What makes a nanobody better against a WG repeat-containing protein: a round-by-round walkthrough

The target is a WG repeat-containing protein from an unclassified Campylobacter, and the sequence may be one domain of it: MGLIAFKENRKIGFKNEKGDIVISCKYDEIWDNNKESMIKVMANNKFGFVDKKNEFSIPCQYDDVGIFSCDMVSVCKNQKWGVIDKKGKKIVDFIYDFIEYFSEDLAPVCINDKWHYINKSGKEVIKHDFDFAGHFNNGIAEVKKDGKKYFIDKNGLVVNHV

The starting binder is a nanobody, numbered here sequentially along the chain shown: QVQLQESGGGLVQAGGSLRLSCAASGTISSFHGVGWYRQAPGKERELVAGIGGGDRTNYADSVKGRFTISRDNAKNTVYLQMNSLKPEDTAVYYCAVSFSLYPTYESYYDYWGQGTQVTVSS

Co-folded model of the target and the binder:
Amino acid sequence: MGLIAFKENRKIGFKNEKGDIVISCKYDEIWDNNKESMIKVMANNKFGFVDKKNEFSIPCQYDDVGIFSCDMVSVCKNQKWGVIDKKGKKIVDFIYDFIEYFSEDLAPVCINDKWHYINKSGKEVIKHDFDFAGHFNNGIAEVKKDGKKYFIDKNGLVVNHV
Amino acid sequence: QVQLQESGGGLVQAGGSLRLSCAASGTISSFHGVGWYRQAPGKERELVAGIGGGDRTNYADSVKGRFTISRDNAKNTVYLQMNSLKPEDTAVYYCAVSFSLYPTYESYYDYWGQGTQVTVSS
Repeated sequence: MGLIAFKENRKIGFKNEKGDIVISCKYDEIWDNNKESMIKVMANNKFGFVDKKNEFSIPCQYDDVGIFSCDMVSVCKNQKWGVIDKKGKKIVDFIYDFIEYFSEDLAPVCINDKWHYINKSGKEVIKHDFDFAGHFNNGIAEVKKDGKKYFIDKNGLVVNHV
Repeated sequence: QVQLQESGGGLVQAGGSLRLSCAASGTISSFHGVGWYRQAPGKERELVAGIGGGDRTNYADSVKGRFTISRDNAKNTVYLQMNSLKPEDTAVYYCAVSFSLYPTYESYYDYWGQGTQVTVSS
């Protein structure tokens, strides 16, 4: 059963397909990508999420949030980023300067202007500190280290880019 | 589908100010990185200002202290306040958006606006 957004008094809430109110109008803005299961919501400049199937909701408590990908999302409190799952369970503490979205089960992360990768368990993988780390696509990612750009595979091995 | 519309460009005398706006519309209207780029005739397009996750900002050295990027999430709008304008600021200004939190390269921007002309007379 899906959720349908509705607006009253310039606030947004959600009804089920039968017309029953599931979430009262309390959001200032929503971002509904019809292709995604999670709706980004905002109240009082704090961000949260609503599950389209109404299985879970993540209260508006974060200063900023990333994009759900691979069932994970980065979330920001006090200029530090952590990771939560769809249930709102914290997987990574708020210790990173940035956590990019997960792609192919890895996410680029930054602390003190150095980049590396974490997996969906929050574990550091690929034991290099890069000047820049890109998203994995088709098993390779663009990285920069010591002023040189090159490509790596998911094991951190340098690959020829075609 | 995302569409971006810049506004606020125009002609201004050196030393003056302009405020550019970039409004996002469409079914995908939430992005993390927003950049303002500019392109003067005969020159490569360059990043002017960016705003990313946690409202962290970055600026080209040539505009630091004069330009300020900001955003209003409730309006899906990003602003570029341009003060103390110089003739060398004359360019077409583009807004662009990215799913990346701090896209530093032009190729990481996913959607681009049509551009708005800024002309600074001496």

Nothing here was measured in a lab: the structures and the effects on binding are all computational predictions.

1. Round 1 makes two replacements, T27N in CDR1 and Y102F in CDR3. The pair underperforms the starting design in silico, so the start remains the working design. Before the change, Thr27 only grazes target Asp32 and Asn33, while Tyr102 lies against target Phe98. The variant has no dependable modelled placement, so its new contacts can't be read. Both replacements are mild, and the contacts don't explain the drop or say which one matters.

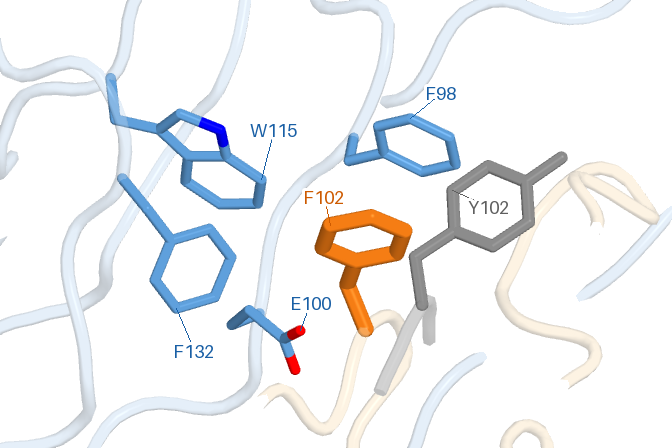
Close-up of Y102F, with the old side chain in gray, the new one in orange and target residues Phe98, Glu100, Trp115 and Phe132 in blue. Only one of the repeated predictions is pictured each time, with dashes for its possible hydrogen bonds; a bond that most other predictions lack is treated as absent in the text.

2. Next come S30L in CDR1, G54N in CDR2 and Y105L in CDR3. Predicted binding is about the same, and the working design stays as it was. Leu30 now rests on target Trp31, where Ser30 had only a faint contact with Lys40. Gly54 gives up its backbone hydrogen bond to Asp64, and Asn54 has only light contact with Trp81 and Phe98. Leu105 keeps Phe132 but swaps Lys149 for Glu142. The whole pose shifts, and the binder's Arg71 loses its salt bridge with Asp64 while His32 gains a hydrogen bond to that same residue. A fair inference is that new apolar contact and lost polar contact roughly cancel.

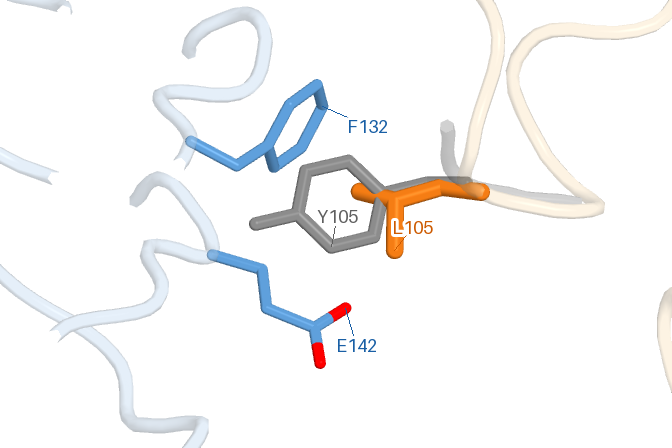
Close-up of Y105L, the old binder laid onto the new pose, with target residues Phe132 and Glu142.

3. Round 3 combines D55N in CDR2 with S100N and Y102L in CDR3. The trio is predicted to impair binding, and it is not carried forward. In the working design, Asp55 sits lightly near target Asp64, Ser100 hydrogen-bonds to Glu100, and Tyr102 lies against Phe98. No reliable pose comes back for the variant. One possible reason is that Leu102 lacks the aromatic ring that Tyr102 offers Phe98, but the three replacements aren't separated.

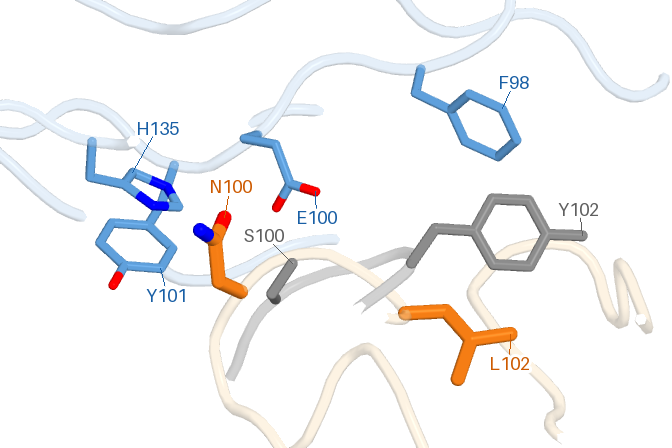
Close-up of S100N and Y102L, the variant laid onto the earlier design's pose, with target residues Phe98, Glu100, Tyr101 and His135.

4. Two CDR3 replacements, Y102F and Y105S, are made together here. The pair outperforms the working design in silico and takes its place. Tyr102 touched only Phe98; Phe102 packs against Phe98, Trp115 and Phe132, and its backbone hydrogen-bonds to Glu100. Tyr105 had rested on Phe132 and Lys149, whereas Ser105 just brushes Glu142. The pose shifts again: Tyr108 gains a hydrogen bond to the backbone of His135, and Arg71 loses its salt bridge with Asp64. Phenylalanine, without tyrosine's hydroxyl, plausibly suits this aromatic patch. Still, Y102F also appeared in round 1, so it can't be given the credit alone.

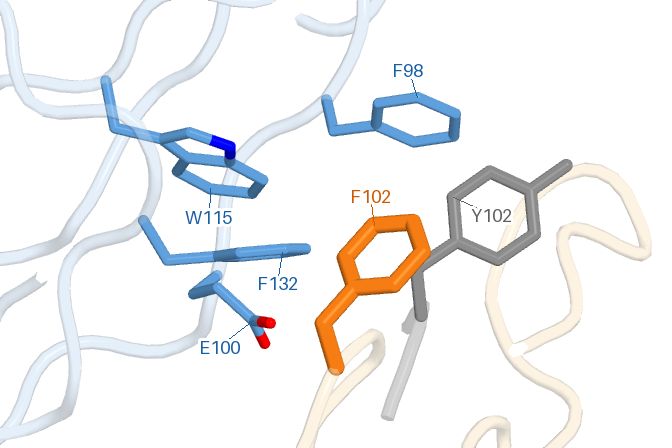
Close-up of Y102F, with target residues Phe98, Glu100, Trp115 and Phe132.

5. S30R in CDR1 is paired with L101F in CDR3. This variant falls far behind in the predictions, and the working design is unchanged. Ser30 has slight contact with target Trp31 and Lys40. Leu101 packs on Phe98 and Glu100, with a backbone hydrogen bond to Glu100. The new side chains have no trustworthy placement. Arg30 would bring a positive charge near the positive Lys40, which may be part of the problem, though L101F is not cleared by this test.

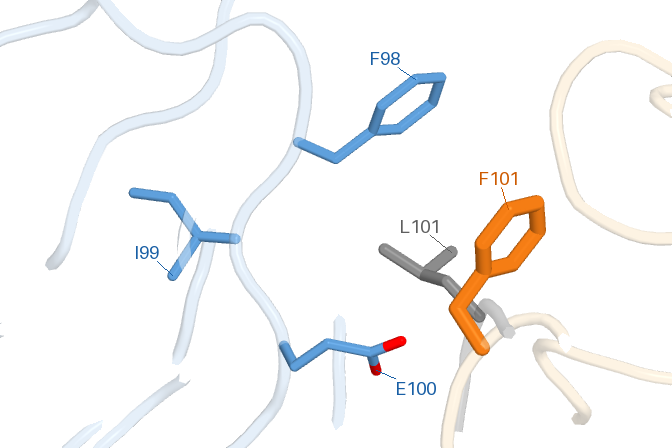
Close-up of L101F, the variant laid onto the earlier design's pose, with target residues Phe98, Ile99 and Glu100.

6. Round 6 puts arginine at two neighboring CDR3 positions, S100R and L101R. Predicted binding is far worse, and neither replacement is kept. Ser100 had been hydrogen-bonding to target Glu100, and Leu101 had been packing on Phe98 and Glu100. The variant's pose is too uncertain to read. Glu100 might seem to invite a positive charge, but Arg101 also replaces an apolar side chain that lay against Phe98, and that is the likelier trouble.

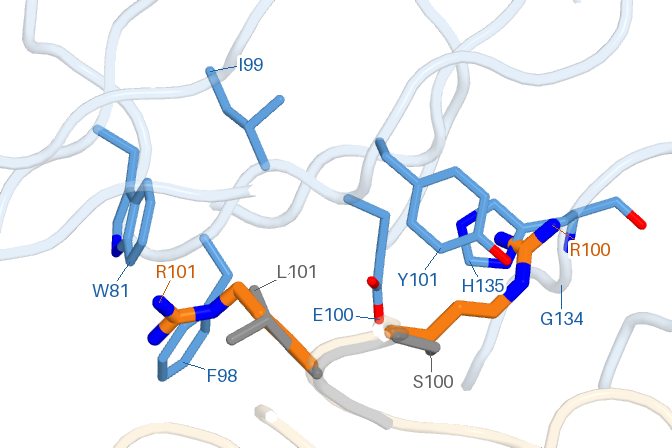
Close-up of S100R and L101R, the variant laid onto the earlier design's pose, with target residues Trp81, Phe98, Ile99, Glu100, Tyr101, Gly134 and His135.

7. The replacements this time are T27M in CDR1 and G53F in CDR2. Together they perform about the same in silico, so the working design stands. Met27 packs on target Trp31 just as Thr27 did. Phe53 adds real contact with Trp81 and Phe98, where Gly53 had hardly any. Elsewhere, Arg56 loses its salt bridge with Asp113, and Tyr108 loses its hydrogen bond to the backbone of His135. The added aromatic contact seems to be offset by those polar losses.

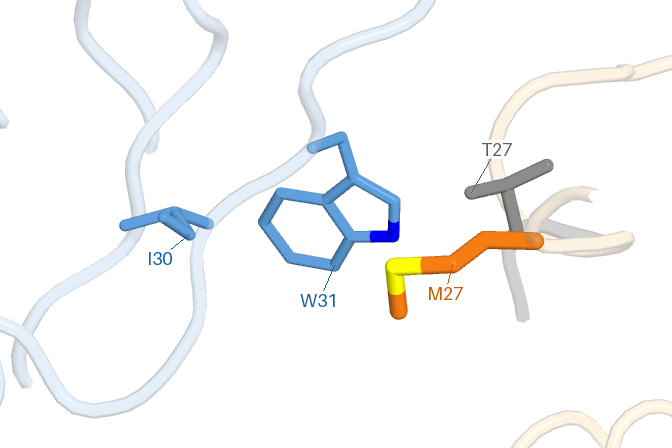
Close-up of T27M, with target residues Ile30 and Trp31.

8. G53F returns, now with Y111R in CDR3. The pair underperforms in silico and is set aside. Phe53 packs on target Asp64, Trp81 and Phe98, and Leu101 picks up Trp81. The same two polar contacts disappear as in round 7, those of Arg56 and Tyr108. Position 111 has no steady target contact before or after. The contacts therefore don't show why this pair is predicted to do worse than the previous one.

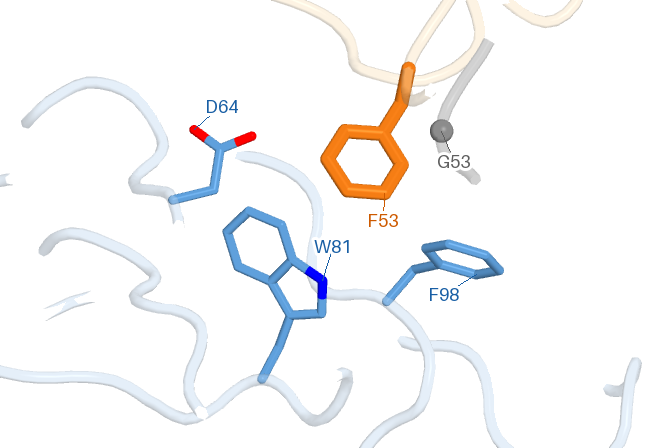
Close-up of G53F, with target residues Asp64, Trp81 and Phe98.

9. Round 9 joins I28N in CDR1 with L101F in CDR3. The pair is predicted to improve binding by a large margin and becomes the working design. Ile28 had no steady target contact, and Asn28 only skims Trp31 and Lys40. Phe101 keeps the packing on Phe98 and Glu100 and the backbone hydrogen bond to Glu100, then adds Trp81 and Ile99. Tyr108 loses its hydrogen bond to the backbone of His135. A broad aromatic side chain plausibly suits this apolar surface, yet L101F did badly beside S30R in round 5, so its partners matter.

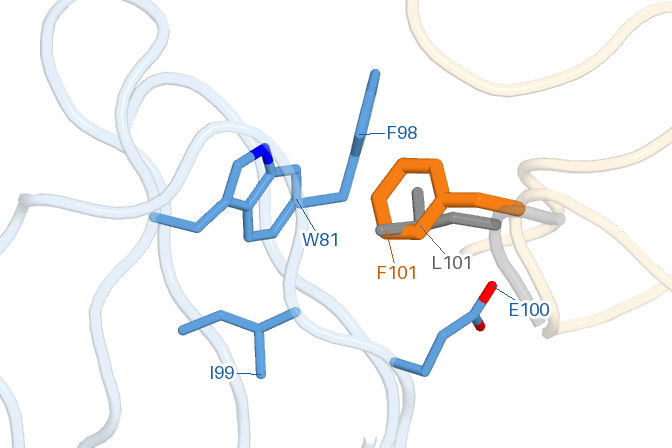
Close-up of L101F, with target residues Trp81, Phe98, Ile99 and Glu100.

10. Three loops change at once: T27N in CDR1, G54R in CDR2 and T104L in CDR3. The trio outperforms the working design in silico and replaces it. Asn27 packs on target Trp31, Asp32 and Asn33 and hydrogen-bonds to the backbone of Asp32, where Thr27 had only light contact. Arg54 forms a salt bridge with Asp97, packs on Asp97 and Phe98, and hydrogen-bonds to the backbone of Gln79. Leu104 extends the packing on Phe132 to Ala133, Glu142 and Val143, and its backbone hydrogen-bonds to Lys149. Ser105 also gains a hydrogen bond to Glu142. Opposite charges at Arg54 and Asp97 offer one likely reason, but the three replacements aren't isolated.

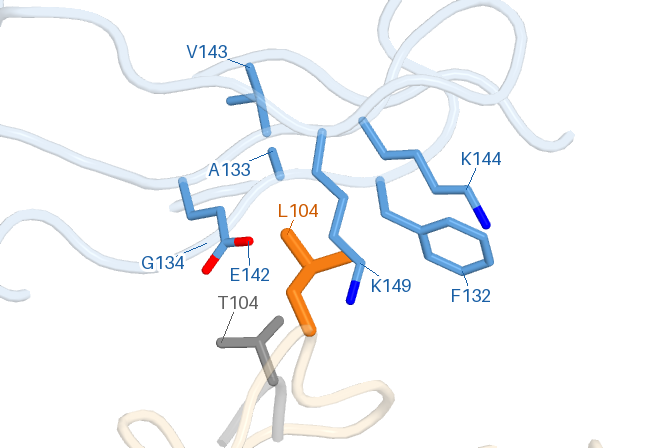
Close-up of T104L, with target residues Phe132, Ala133, Gly134, Glu142, Val143, Lys144 and Lys149.

11. Here G53E in CDR2 is combined with F99L and Y108R in CDR3. The variant is predicted to bind far worse and is dropped. Gly53 barely meets target Phe98, and Phe99 packs on Ile67 and Tyr101. Tyr108 packs on Gly134, His135 and Glu142, with hydrogen bonds to the backbone of His135 and Glu142. The variant can't be placed with confidence. Losing the aromatic rings at both 99 and 108 is a plausible cause, although Glu53 may contribute.

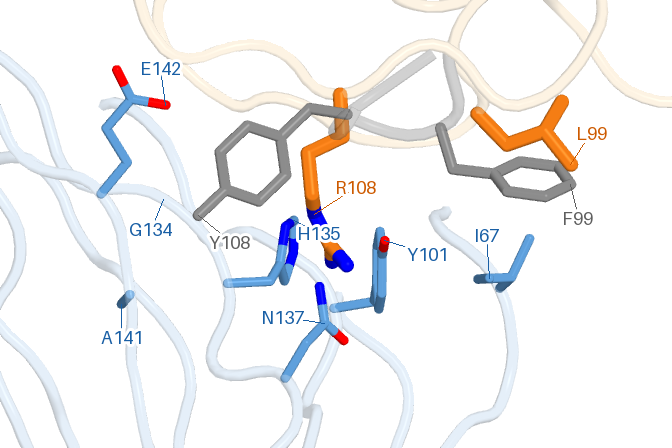
Close-up of F99L and Y108R, the variant laid onto the earlier design's pose, with target residues Ile67, Tyr101, Gly134, His135, Asn137, Ala141 and Glu142.

12. The replacements in round 12 are small: G53S in CDR2, plus S100T and S105T in CDR3. Even so, the trio does far worse in the predictions, and the working design holds. Ser100 hydrogen-bonds to target His135 and Ser105 to Glu142, while Gly53 has little contact. The variant has no clear pose. Threonine keeps serine's hydroxyl but is bulkier, so crowding is possible; the known contacts don't account for so large a drop.

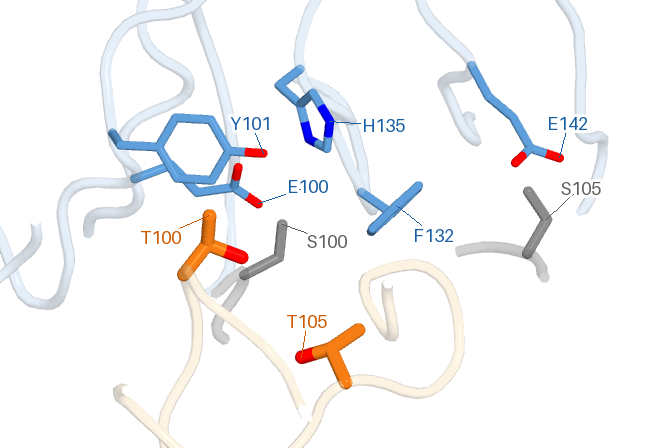
Close-up of S100T and S105T, with target residues Glu100, Tyr101, Phe132, His135 and Glu142.

13. Three CDR3 side chains are trimmed together by S100A, F102V and Y108S. Predicted binding is far worse, and nothing is carried forward. Ala100 loses Ser100's hydrogen bond to target His135. Val102 still packs on Trp115 and Phe132 and gains a backbone hydrogen bond to Glu100, but it leaves Phe98. Ser108 has no steady contact, so all of Tyr108's packing and hydrogen bonding goes. His32 also loses its hydrogen bond to Asp64, and Leu104 lets go of Ala133 and Val143. The shared loss of side-chain size is a reasonable explanation, with no single replacement to blame.

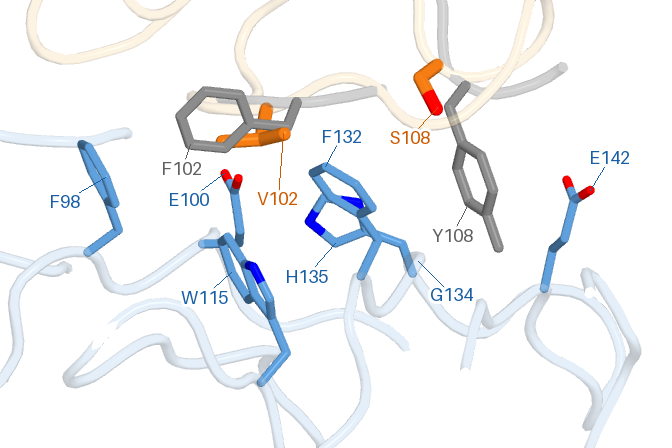
Close-up of F102V and Y108S, with target residues Phe98, Glu100, Trp115, Phe132, Gly134, His135 and Glu142.

14. G53R in CDR2 and L104F in CDR3 go in together. They underperform in silico, and the working design stays. On paper the local contacts grow: Arg53 forms a salt bridge with target Asp64 and hydrogen-bonds to the backbone of Val65, while Phe104 keeps Leu104's contacts and adds Gly134 and Lys144. Against that, His32 loses its hydrogen bond to Asp64, Ser29 leaves Trp31, and Arg54 no longer packs on Asp97. Arg53 may simply be taking over Asp64 from His32, but the contacts don't fully explain the result.

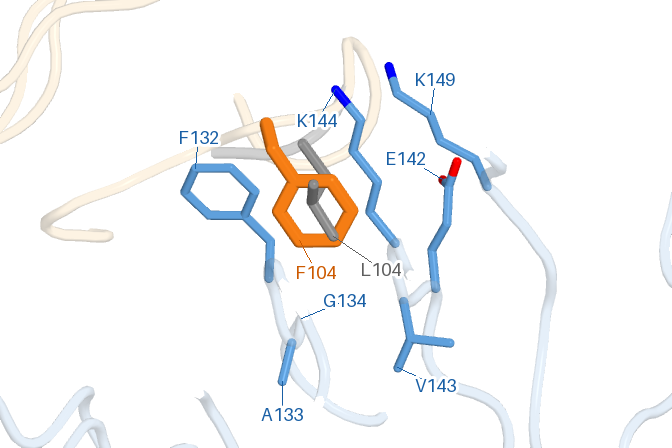
Close-up of L104F, with target residues Phe132, Ala133, Gly134, Glu142, Val143, Lys144 and Lys149.

15. R56Y in CDR2 is tried with L104Q in CDR3. The pair is predicted to impair binding and is not kept. Arg56 packs on target Phe98 and forms a salt bridge with Asp113; Tyr56 has no steady contact. Gln104 retains only Phe132 from Leu104's wider set. Ser105 also loses its hydrogen bond to Glu142. An uncharged tyrosine can't replace the salt bridge, and polar glutamine is a poorer match for apolar neighbors, so both replacements may contribute.

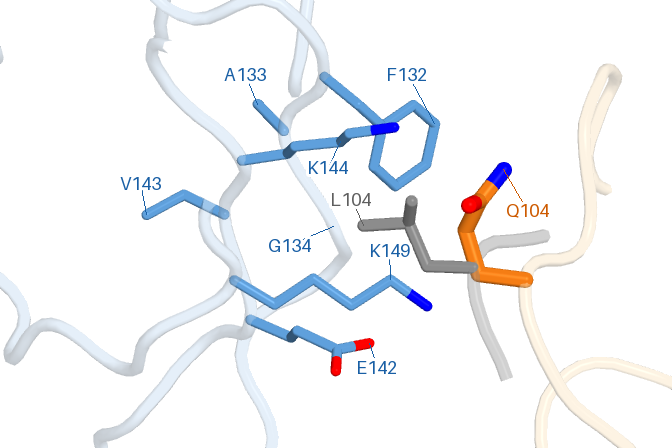
Close-up of L104Q, with target residues Phe132, Ala133, Gly134, Glu142, Val143, Lys144 and Lys149.

16. G53R appears again, this time with F102I in CDR3. The variant does far worse in silico, leaving the working design in place. Gly53 has only slight contact with target Phe98, whereas Phe102 packs on Phe98, Trp115 and Phe132. No confident placement is available for either new side chain. Isoleucine is apolar but not aromatic, which may be a poor trade among these rings, though Arg53 could share the blame.

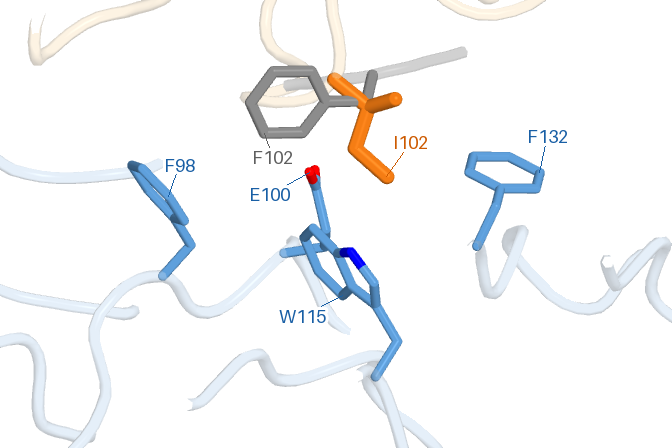
Close-up of F102I, with target residues Phe98, Glu100, Trp115 and Phe132.

The best design overall is the one set in round 10, predicted to bind far better than the start. It carries T27N, I28N, G54R, L101F, Y102F, T104L and Y105S: QVQLQESGGGLVQAGGSLRLSCAASGNNSSFHGVGWYRQAPGKERELVAGIGGRDRTNYADSVKGRFTISRDNAKNTVYLQMNSLKPEDTAVYYCAVSFSFFPLSESYYDYWGQGTQVTVSS

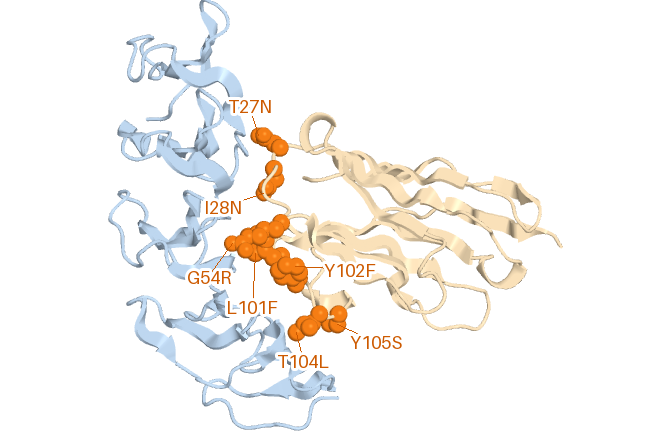
The whole final complex, with the target in pale blue, the binder in pale orange and the side chains that differ from the start as orange spheres.

What does this target want from a binder? The predictions favor a CDR3 rich in aromatic and apolar side chains. Position 102 has the most consistent pattern: phenylalanine is in the best design, while leucine, valine and isoleucine all appear in variants that fall behind. Phenylalanine at 101 reaches target Trp81 and Phe98, though its two trials went opposite ways with different partners, and arginine there fared badly. Leucine at 104 suits the apolar patch around Phe132, Ala133 and Val143; glutamine and phenylalanine did worse, each alongside a CDR2 change. Keeping Phe99 and Tyr108 also looks wise.

Around that core, polar and charged side chains do best with a matching partner. Arg54 faces Asp97, Arg56 faces Asp113, His32 hydrogen-bonds to Asp64, and Asn27 meets the Trp31 to Asn33 stretch. Serine fits at 100 and 105, where the tested threonines came in a variant that did much worse.

As for what to avoid, no replacement of Gly53 improved the predictions, whether aromatic, charged or small, so glycine is the safer choice. Arginine beside Lys40, at position 30, also looks risky. Nearly every lesson here comes from replacements made together, so each is best treated as a lead to test one change at a time.